# A nanobody against a DUF4326 domain-containing protein

The target was a protein containing DUF4326, a domain of unknown function. Its site combined strands, helices and loops.

Target sequence: MMKVLIMYHPDFASKGKFVRKLTRIFSESSEYEILYFEDHQDLIHNHFASDLILKLDHDTLADPFKIDLTHAIIFDSALKPVFTTVYETLSSQIPVRYIKDKITFVSNKDRGEHFDVYCGRGTLWGNPYAIGVDGDRDEVIRKFKYDFDRNFLKGGEDFKEKLKAHRGKILGCHCKPYPCHGDVLARFLNELDDGE

Starting nanobody: QVQLVESGGGVVQAGGSLRLSCAASGSIDNIERYAWYRQAPGNVRRLVAAILTRNGNTNYEDSVRGRFTISRDNAENTVSLQMNSLKPEDTAIYYCNVIRISRDTDGFSVSWGQGTQVTVSS

Every statement about binding rests on a prediction, as structures and outcomes alike were computed rather than measured. Numbering is sequential along each chain and follows no antibody scheme.

At the outset, the nanobody's framework met target F65 and D68, and CDR2 lay against the target's helical S91–Q93. In CDR3, F108 nestled among target M2, I25, H71, I73 and R97. Each variant was made from the best design so far, called the parent.

## L52N

In CDR2, L52 rested against target S92 and Q93. By the calculation, L52N appeared to boost binding, and the variant became the parent.

N52 itself made only light contact with target S91–I94. Elsewhere, nanobody A50 met target F65, and nanobody N55 and R100 gained hydrogen bonds to target S92 and H71, respectively. A small amide may suit this polar helix end better than leucine.

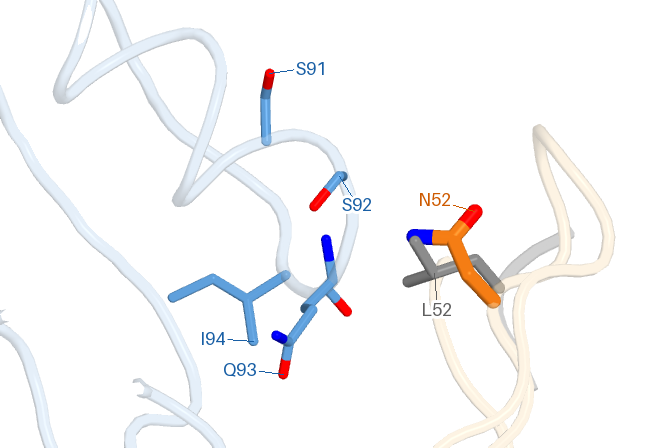
L52N beside target S91–I94, with the old side chain gray, the new one orange and target residues blue. Throughout, dashed lines are the polar contacts of just the one model drawn; the description keeps to bonds found in a majority of the models.

## N55S, D106G, G107A and S109G

N55 in CDR2 bonded to the backbone of target S92. In CDR3, D106 formed a salt bridge with target R97, while G107 and S109 grazed the target around E28. The four substitutions together enhanced predicted binding and were carried forward.

S55 kept the hydrogen bond, A107 leaned on target E28, and both new glycines made little contact. The salt bridge disappeared, and a backbone hydrogen bond to target R24 passed from nanobody D104 to T105. The loop may have settled more comfortably, but no single substitution could be credited.

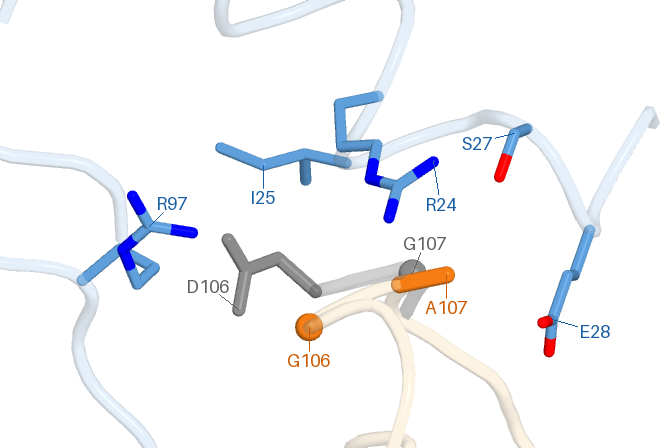
G107A and D106G with target R24, I25, S27, E28 and R97.

## N59V

N59 of CDR2 lay against target F65. The N59V variant was predicted to bind far less strongly, so the parent was retained.

Valine still touched the ring, but nanobody A50 no longer did. Branching close to the backbone may have disturbed the fit around F65, although a hydrophobic residue would seem a natural partner for phenylalanine.

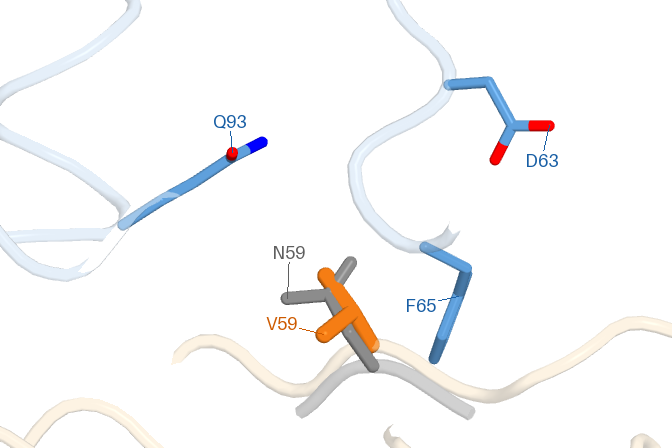
N59V with target D63, F65 and Q93.

## N59Q, I99Y, S102G and G109L

N59 contacted target F65, and I99 in CDR3 sat against target T70, H71 and P95. S102 and G109 only skimmed the surface. This combination was expected to weaken the complex and was set aside.

Y99 kept the same partners and L109 reached target E28, but Q59 scarcely met F65. Framework residues Y37 and L47 lost their hold on target D68 and F65, respectively. Added bulk may have shifted the framework, though the individual effects could not be separated.

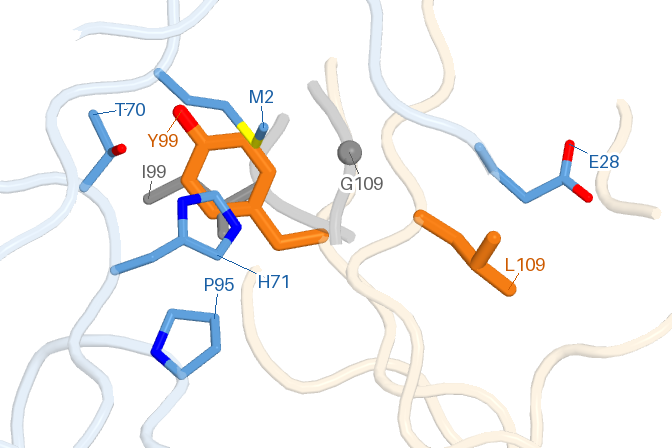
I99Y and G109L with target M2, E28, T70, H71 and P95.

## S55R, I99L, R100V and T105S

I99 touched target T70, H71 and P95. The other three made hydrogen bonds: S55 to target S92, R100 to target H71, and T105 to target R24 and E28. In the model, these substitutions seemed to hurt binding severely, and none was kept.

The variant could not be placed reliably on the target, so there were no contacts to explain the result or single out a cause.

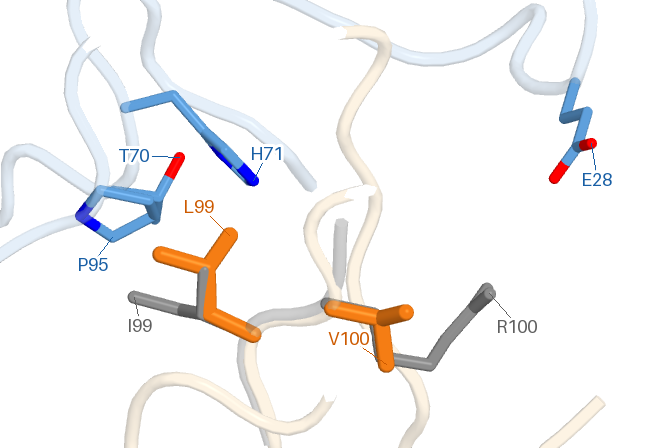
I99L and R100V laid onto the parent's pose, with target E28, T70, H71 and P95.

## V110M

V110 in CDR3 rested on target M2. The computed effect of V110M on binding was about neutral, and the parent stood.

Methionine extended the contact to target M1 and T70, while nanobody T105 lost its hydrogen bond to target E28. The extra packing may have been offset by that loss or by the cost of ordering a flexible side chain.

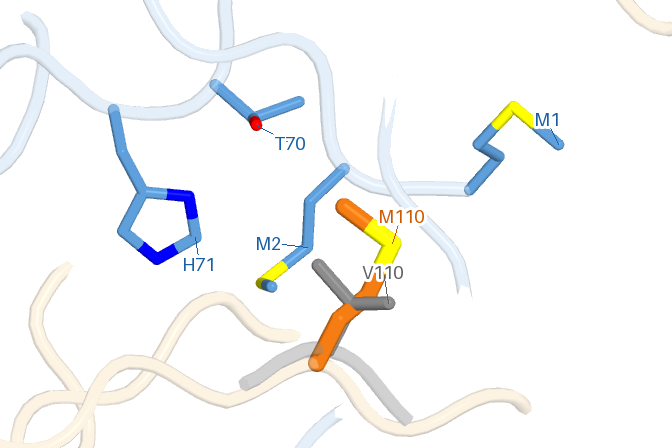
V110M with target M1, M2, T70 and H71.

## G106D

G106 lightly brushed target I25, and this substitution restored the starting aspartate. According to the prediction, G106D appeared to be neutral, so glycine stayed.

The aspartate now formed a salt bridge with target R24 instead of R97. Surface ion pairs often do little more than repay the cost of shedding water, which may have been the case here.

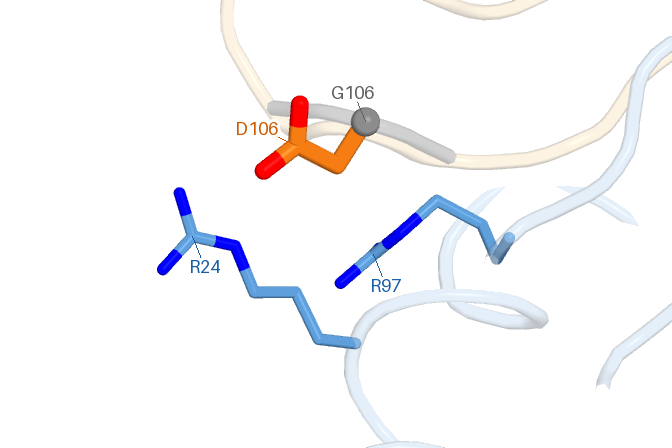
G106D with target R24 and R97.

## N59Y

This substitution put an aromatic ring where N59 met target F65. With N59Y, modelled binding was greatly diminished, and the variant was dropped.

Tyrosine contacted F65, but nanobody A50 lost that contact, and nanobody N52 lost a hydrogen bond it made in the parent to the backbone of target Q93. Together with the valine and glutamine variants, this suggested that asparagine's size and shape let neighboring CDR2 residues seat well.

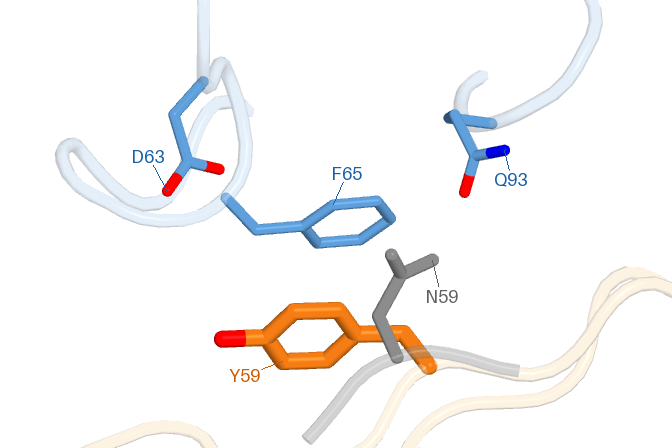
N59Y with target D63, F65 and Q93.

## N52L, N57S, I101E and A107W

N52 and N57 bonded to the target backbone at Q93 and S92, respectively. I101 lay on target P95, and A107 on target E28. The variant would probably bind much less strongly, by the prediction, and was not adopted.

E101 formed a salt bridge with target R97, and W107 remained against E28. However, nanobody positions 52, 55 and 57 all lost their hydrogen bonds to the helix. Loss of this network was a plausible cause, consistent with the earlier preference for N52, although the CDR3 substitutions may have contributed.

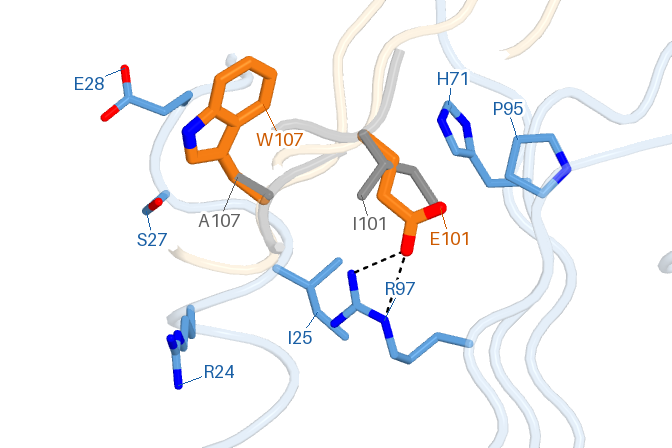
A107W and I101E with target residues including R24, E28, P95 and R97.

## S55N, I101Q, G109S and V110D

S55 bonded to target S92, I101 touched target P95, V110 touched target M2, and G109 made only glancing contact. The set was expected to leave the strength of the complex essentially unchanged, and the parent was kept.

N55 and Q101 preserved the old contacts, and S109 remained peripheral. D110 added hydrogen bonds to the backbone of target M1 and M2, while nanobody N57 and T105 lost their bonds to the target. Gains and losses may have balanced.

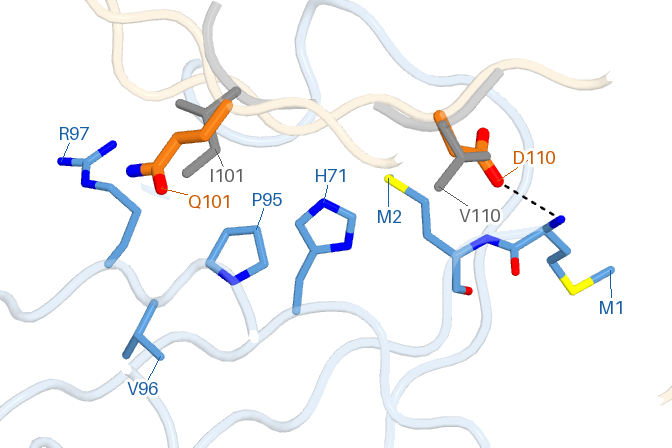
V110D and I101Q with target M1, M2, H71 and P95–R97.

## R100H

R100 in CDR3 used its backbone to hydrogen-bond with target H71, a strand residue. As modelled, R100H seemed to hurt binding badly, so arginine remained.

The bond gave way to faint contact, and nanobody T105 lost its bond to target E28. Because histidine offers the same backbone atoms, the arginine side chain probably helped position the loop. Attraction to E28, its salt-bridge partner in the starting design, may also have mattered.

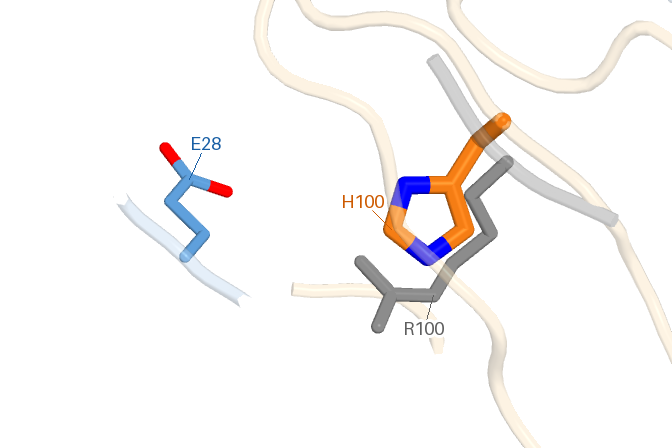
R100H with target E28.

## G109P

G109, next to nanobody F108, grazed target M2 and H71. The predicted effect of G109P was strongly unfavorable for binding, and it was discarded.

No dependable bound arrangement emerged, leaving the reason uncertain. Proline restricts the backbone and lacks an amide hydrogen, and either property could have disrupted the loop shape that presented F108.

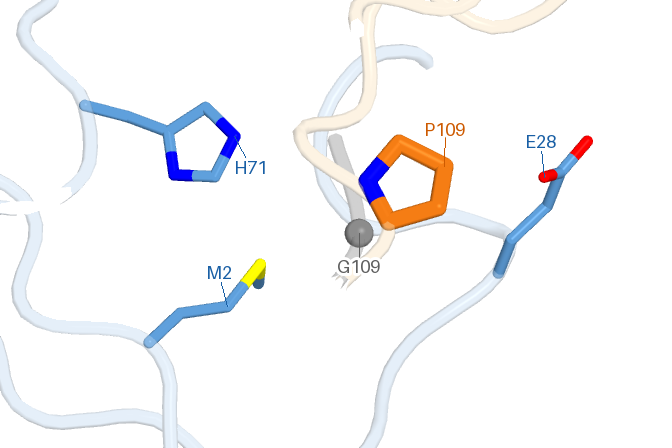
G109P laid onto the parent's pose, with target M2, E28 and H71.

## N57L

N57 in CDR2 hydrogen-bonded to the backbone of target S92. In the calculation, N57L appeared to make little difference to binding, and the parent continued.

Leucine lay against target S92 and Q93 instead. Either this packing compensated, or the hydrogen bond had contributed little.

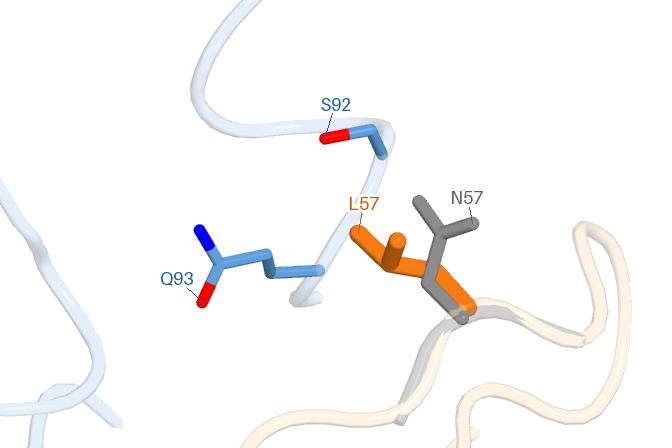
N57L with target S92 and Q93.

## I99A

I99 spanned target T70, H71 and P95. When it was trimmed to alanine, predicted binding was enhanced, and this variant became the parent.

A99 touched only P95, but new hydrogen bonds joined R33 of CDR1 to the backbone of target L69, and nanobody N52 to that of target S91. Nanobody N57 lost its bond to target S92. Removing bulk may have let the surfaces settle closer, a reading compatible with the poorer variants that included tyrosine or leucine here.

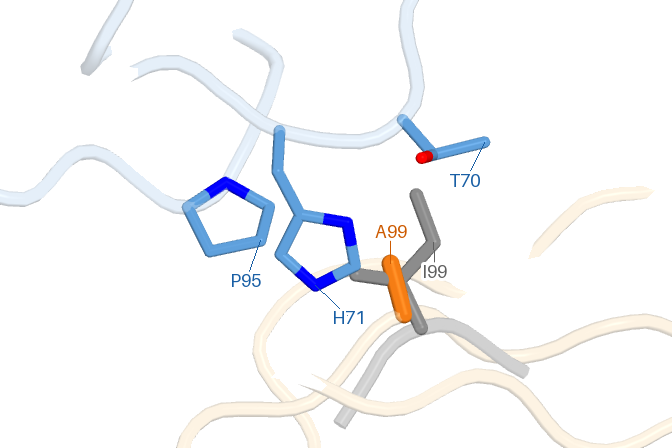
I99A with target T70, H71 and P95.

## A50S

A50 in CDR2 sat against target F65. The A50S variant was predicted to bind about as strongly as the parent and was not carried forward.

Serine maintained the contact, probably because it was small enough to fit in much the same space.

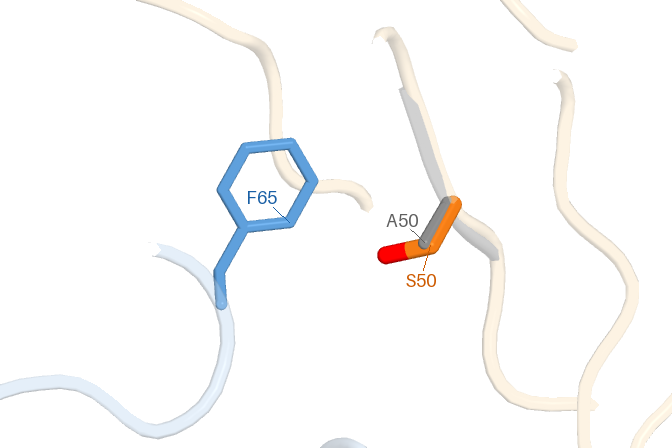
A50S with target F65.

## The resulting design and what the target favored

The best design carried L52N, N55S, I99A, D106G, G107A and S109G. Its interface was modelled with confidence, and it was predicted to bind far better than the starting nanobody.

Final sequence: QVQLVESGGGVVQAGGSLRLSCAASGSIDNIERYAWYRQAPGNVRRLVAAINTRSGNTNYEDSVRGRFTISRDNAENTVSLQMNSLKPEDTAIYYCNVARISRDTGAFGVSWGQGTQVTVSS

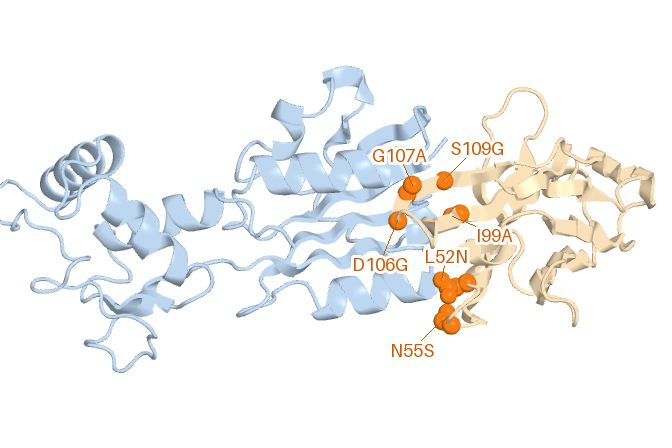
The whole final complex, with the target pale blue, the nanobody pale orange and side chains that differ from the start as orange spheres.

Around target F65 and D68, the predictions favored an interface built from nanobody Y37, L47, a small residue at 50 and asparagine at 59. At the target's S91–Q93 helix, they favored hydrogen bonds to the backbone, supplied by nanobody N52, R54 and a small polar residue at 55.

In CDR3, they favored alanine at 99, arginine at 100 and a small residue at 109, with the backbones of the latter two bonding to target H71. Nanobody F108 made the broadest contact, although it was never varied. Positions 57, 106 and 110 were tolerant, and an added salt bridge or extra packing there brought no clear gain.

The predictions argued against valine or tyrosine at nanobody position 59, histidine at 100 and proline at 109, and more moderately against leucine at 52 and bulk at 99. Overall, this target appeared to prefer side chains that left the loops free to hydrogen-bond with its backbone.